Designing a minibinder against a pentapeptide repeat-containing protein

The target is a pentapeptide repeat-containing protein from the Chryseobacterium group: MNYFSDQKFTKISTEKLEKADYENCIFTECNFANQDLSDFKFSDCDFKDCDFSNAKIHQTAFRDVVFKNCKMIGLSFDDAHSFNISFKFEGCLLNHSSFYQLDIRKTVFKNCSLQEVDFTEANLSNSFFDDSNLTNAVFDRTILDQANLKNAINFSIDPSKNQLKKTKFAKDNLSGLLDQLQIIIE

The starting design is a 90-residue minibinder: MTNREFAEILAERAEELLADNPEALAHAKERIGYLTDPNGPYGSPPDAPITYRPFRDFAHDLKRGMPSEPIADFARIARIVYIEAKEADQ

Backbone model:
Amino acid sequence: MNYFSDQKFTKISTEKLEKADYENCIFTECNFANQDLSDFKFSDCDFKDCDFSNAKIHQTAFRDVVFKNCKMIGLSFDDAHSFNISFKFEGCLLNHSSFYQLDIRKTVFKNCSLQEVDFTEANLSNSFFDDSNLTNAVFDRTILDQANLKNAINFSIDPSKNQLKKTKFAKDNLSGLLDQLQIIIE
Amino acid sequence: MTNREFAEILAERAEELLADNPEALAHAKERIGYLTDPNGPYGSPPDAPITYRPFRDFAHDLKRGMPSEPIADFARIARIVYIEAKEADQ
């Protein structure tokens, strides 16, 4: 497998990108939408203003990868190579993506749209959701121990179905733990 | 889009994608059948609009029941169909 390091790729379409190991590379304004990224490996890479929507990421490796302002609609991260997976997301549109059963402890979601994201059976221990929109995101048998949801928006998490040991909430967003009760909070 | 219409589209895609995989095709068809069974695991009446949680459970059942690259790829295609159907309703 080919290897590339310390390179910058700008406005590249997938046809121009070889299946390879990429280390310490920067991808800016690249279009990967609806493309096959299977078996690519990305380590210490930054993606800025890229589009990954509906990409096939089967066995794609993501290690210490940062996504900034990326469109990432409908990604099945549960198909990615799970060993040493490590993400940070800033300003990303992740709607309809899946992290089903994935160990993504310490993941940062900052200012992201996470609408209808599937976190079923994911390990999100010590993760962060600052300024992120969790409308209709699914938490079911999810481990959120020590996760920080103080500044998370519109979450709905049933405490009887999820692990919330030492999970941080703001006093004014505790209503998201009560939606299953169908009470009125005024 | 109704659950019936969605299931019909997915059945067509399954035949195309999984033609060389008879066991995977049979597995996919069984799970597609649950999308229109109101008494099934997803509670999905055929004439009701598609919604996210039945689709999520369908995708989980597909992958959990037969973990393989062809099934994962079919599930990915199904998600694209779901997203496009939801966007077309706006």

Nothing here is measured; all structures and binding outcomes are computational predictions.

The H60F mutant is predicted to be a far weaker binder than the starting design. H60, on the binder's third helix, lies against the target's Y100 and T120 and hydrogen-bonds to its D118. With phenylalanine there, the complex cannot be modelled reliably, so there are no new contacts to inspect. A plausible cause is that the ring offers the aspartate no polar partner. H60 stays.

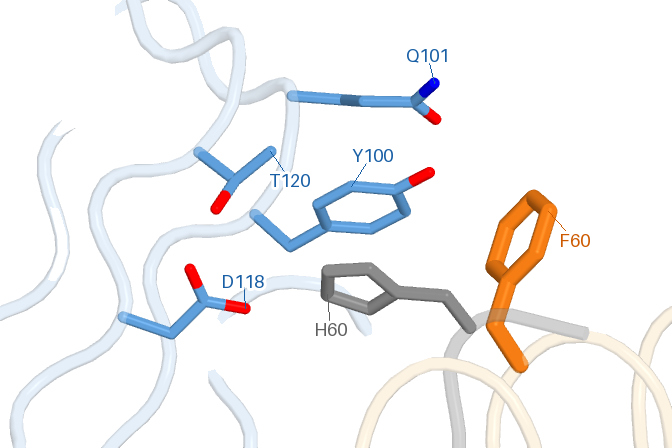
H60F, with the old side chain in gray, the new one in orange, and target residues Y100, Q101, D118 and T120 in blue. Each close-up shows one of several predicted models, with close polar atoms joined by dashes; only those that persist from model to model count as bonds in the text.

Predicted affinity after I83W is essentially unchanged. On the binder's fourth helix, I83 touches the target's I73 and H96; tryptophan keeps H96 and trades I73 for E116. Other contacts shift too: binder Y52 gains a hydrogen bond to target D118, for instance, while binder R79 loses its packing against target G74. The site seems to accept the bulk without profiting from it, and the edit is dropped.

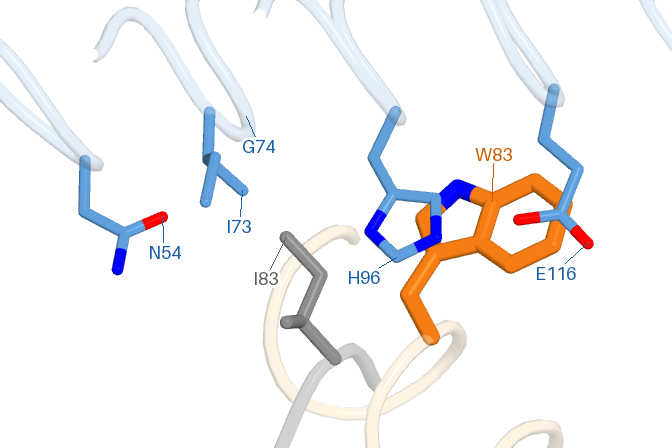
I83W beside target residues N54, I73, G74, H96 and E116.

All told, the E69R mutant is expected to bind more strongly. The glutamate, on the binder's fourth helix, forms a salt bridge with target K56. Arginine pairs with target D39 instead, and both side chains rest against target H58. Reaching an acidic partner apparently pays better than pairing with the lysine, even though the binder's R76 now sits close to the like charge of target K56. This mutant becomes the best design so far.

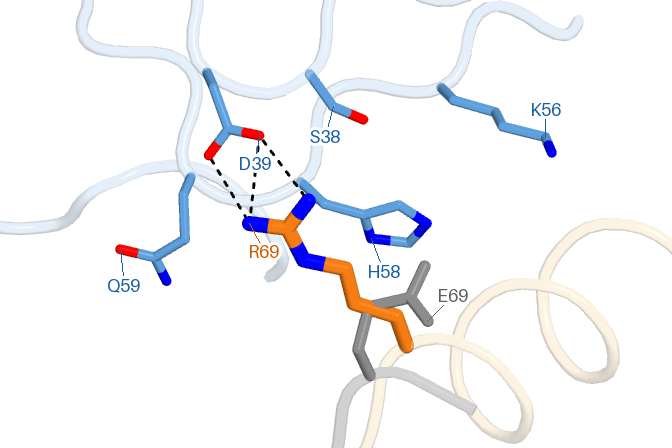
E69R among target residues S38, D39, K56, H58 and Q59.

With Y52F added, the target is predicted to be held far more tightly. Y52, on the binder's third helix, packs against target E116 and V138 and hydrogen-bonds to the E116 backbone. Phenylalanine keeps the packing and gives up the bond, while the neighbouring binder R53 comes to rest on V138. Perhaps the hydroxyl costs more to strip of water than its bond repays, though the contacts alone do not explain so large a gain. Y52F is carried forward with E69R.

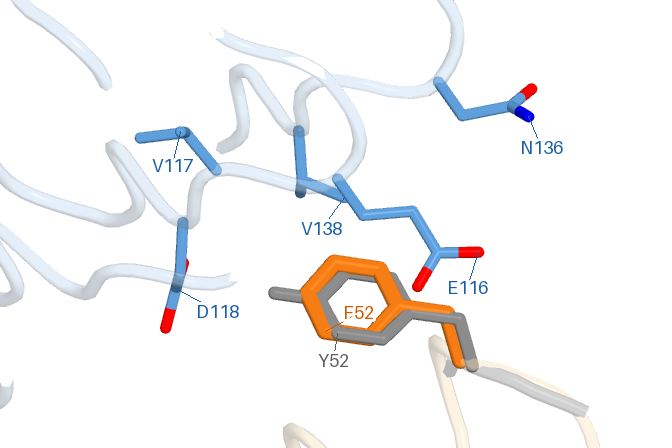
Y52F with target residues E116, V117, D118, N136 and V138.

Applied to the best design so far, R79E strongly disfavors predicted binding. From the binder's fourth helix, R79 lies over target G74 and donates a hydrogen bond to the backbone of target H96. Glutamate still touches G74 but cannot donate that bond. It also brings a negative charge toward a backbone carbonyl, on a target face already rich in acids. This mutant alone cannot separate the lost bond from the new charge. R79 is retained.

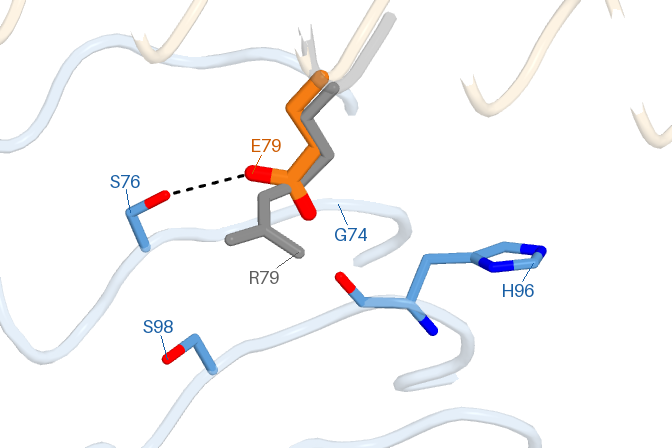
R79E near target residues G74, S76, H96 and S98.

The computed verdict on I83E is that binding worsens. In the current design, binder I83 contacts target H96, and glutamate does the same, so the contacts do not account for the loss. Since tryptophan was tolerated here, charge is a likelier problem than size: a carboxylate may be costly to shield from water, or may sit too near target E116. Isoleucine stays.

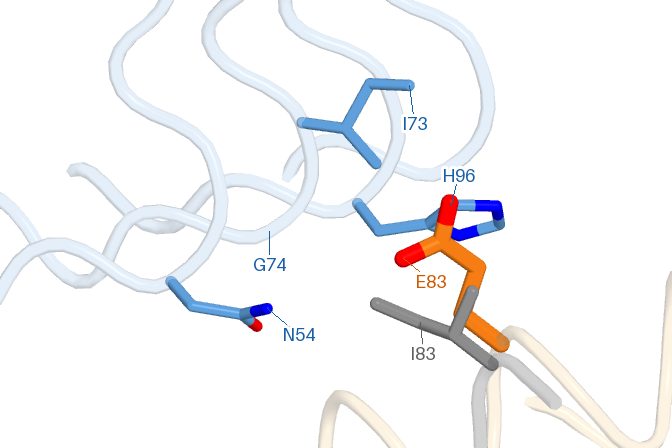
I83E with target residues N54, I73, G74 and H96.

The R79S mutant is predicted to bind about as well as the best design so far. Serine gives up both the packing on target G74 and the bond to the H96 backbone, and makes no lasting contact of its own. The arginine's interactions therefore look dispensable, which points to the negative charge as the main trouble with R79E. With nothing gained, the binder keeps R79.

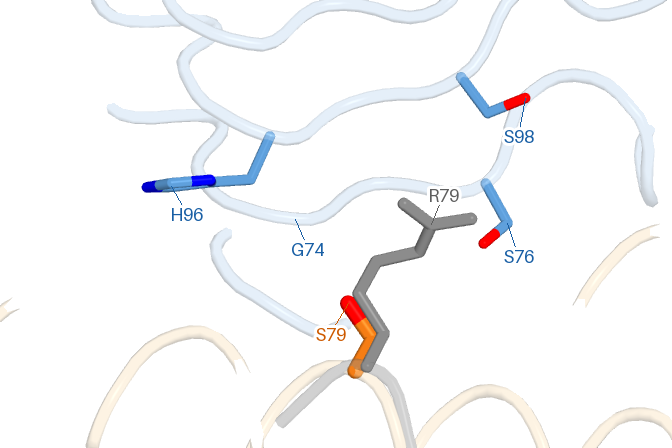
R79S alongside target residues G74, S76, H96 and S98.

Modelled affinity after R56I is greatly improved. R56, on the binder's third helix, lies across target D118 and V138, hydrogen-bonds to T120 and forms a salt bridge with D140. Isoleucine retains only the packing on D118 and V138. Around it, binder F52 gains a contact with target V117, and binder R53 leaves V138 to take over the bridge to D140. A compact hydrophobic side chain probably fits this patch better than a long, flexible, charged one, especially when a neighbour can supply the ion pair. R56I joins E69R and Y52F in the best design so far.

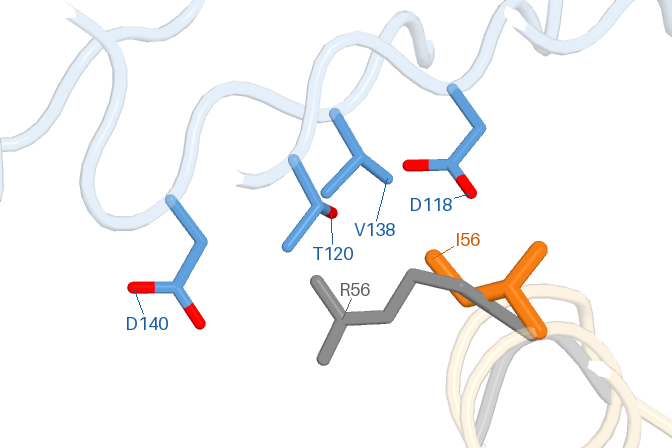
R56I with target residues D118, T120, V138 and D140.

Overall, the N39D mutant is expected to bind much the same. This position is in a binder loop, where neither asparagine nor aspartate engages the target consistently. The added charge is presumably too remote to matter, and the edit is not kept.

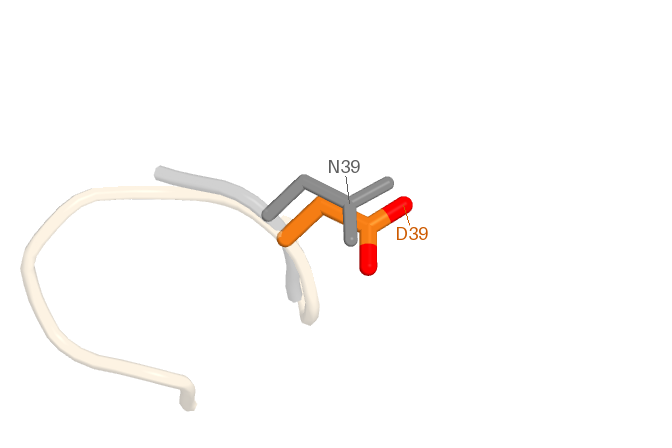
N39D, with no target residue close enough to be drawn.

Should I71V be adopted, the target is predicted to be held about equally tightly. Position 71 belongs to the binder's fourth helix, but neither side chain has a persistent partner on the target. Trimming it coincides with binder D73 settling against target K56, to no evident benefit. I71 remains.

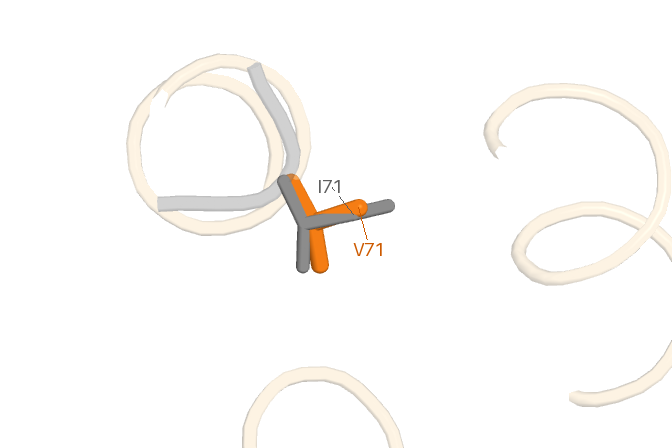
I71V, with no target residue near enough to show.

Made in the best design so far, V81I is neutral for computed binding. This is another position on the binder's fourth helix that stays out of the interface before and after the edit, so the extra carbon seems to have nothing on the target to work with. Valine is kept.

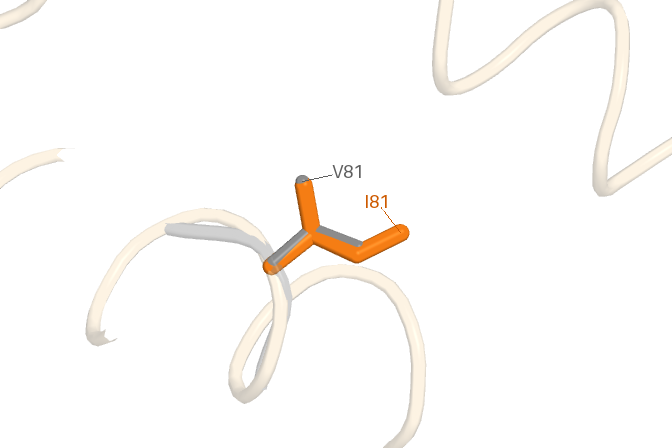
V81I, with no target residue within drawing distance.

For R53T, the prediction is that binding holds steady. R53, on the binder's third helix, packs against and pairs with target D140, but it also sits near the positive target R141. Threonine gives up all of this and only grazes target V138. Losing an attraction and a repulsion together may roughly cancel; in any case, the bridge to D140 appears optional. R53 stays.

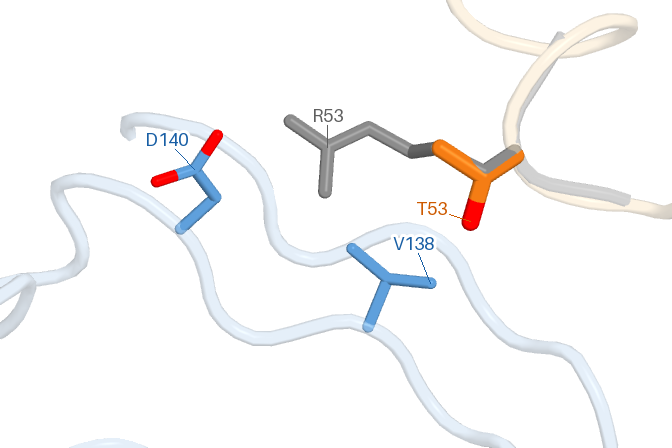
R53T next to target residues V138 and D140.

The R76M mutant is, in predicted binding, little different from the best design so far. On the binder's fourth helix, R76 hydrogen-bonds to the backbone of target N54 and runs alongside target K56 despite their like charges. Methionine keeps the contact with K56 while shedding both the bond and the repulsion, which may be another even trade. The edit is left out.

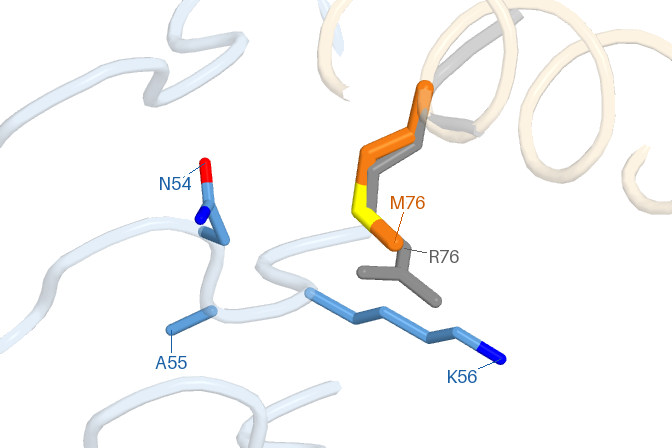
R76M beside target residues N54, A55 and K56.

Expected affinity after R64M is about the same. R64, on the binder's third helix, hydrogen-bonds to target Y100, whereas methionine leans against that tyrosine; binder D73 also picks up a contact with target K56. With its hydroxyl and aromatic ring, tyrosine can plausibly serve either kind of partner. R64 is retained.

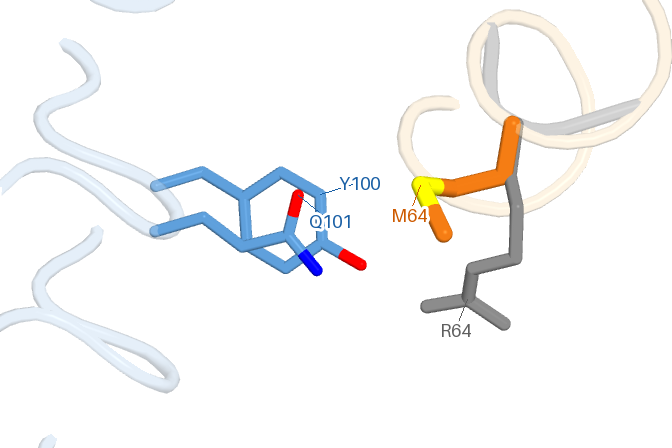
R64M with target residues Y100 and Q101.

On balance, H60F, now made alongside Y52F/R56I/E69R, is predicted to weaken binding. This time the complex can be interpreted: phenylalanine still lies against target Y100, but loses the histidine's contact with T120 and its hydrogen bond to D118. That supports the idea that the position needs a polar ring. The penalty is milder than in the starting design, perhaps because the rest of the interface now holds the binder in place. H60 stays.

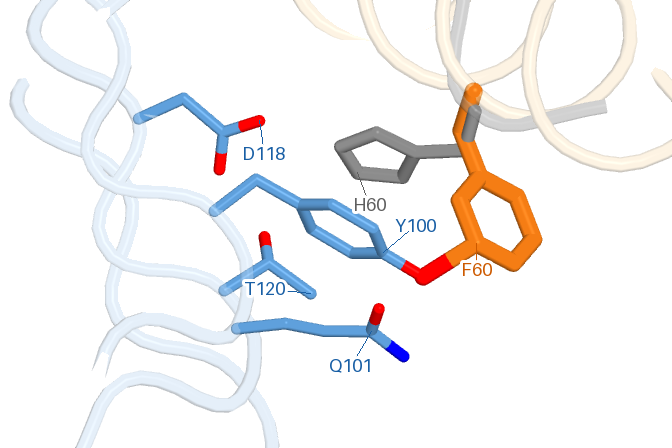
H60F among target residues Y100, Q101, D118 and T120.

The best design overall is Y52F/R56I/E69R, with a confidently modelled interface and far better predicted binding than the start: MTNREFAEILAERAEELLADNPEALAHAKERIGYLTDPNGPYGSPPDAPITFRPFIDFAHDLKRGMPSRPIADFARIARIVYIEAKEADQ

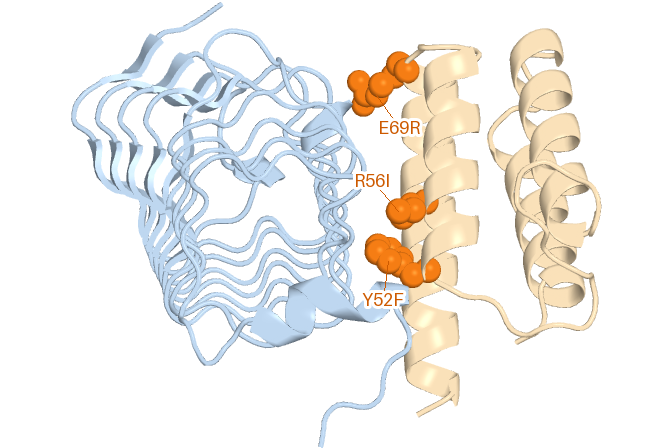
The final complex, with the target in pale blue, the binder in pale orange and the Y52F/R56I/E69R side chains as orange spheres.

The predictions favor a binder whose third helix brings hydrophobic side chains, F52 and I56, onto the target's E116, V117, D118 and V138; both do much better than residues that make additional polar bonds. Beside them, histidine is preferred at binder position 60, where it can both contact target Y100 and bond to D118. On the fourth helix, arginine is favored over glutamate at 69. In the final model it pairs with target D36 rather than D39, bonds to S38 and rests on H58, so the acidic neighbourhood may matter more than the exact partner.

Binder K63 also pairs with target D78 and D79, binder I80 touches target N54, and binder Y82 bonds to target E116, but no mutant tests these. The binder's arginines at 53, 64, 76 and 79 can each give way to the uncharged residue tried with little predicted effect, and position 83 accepts isoleucine or tryptophan. What the predictions advise against is phenylalanine at binder position 60 and glutamate at 79 or 83, facing the target's H96.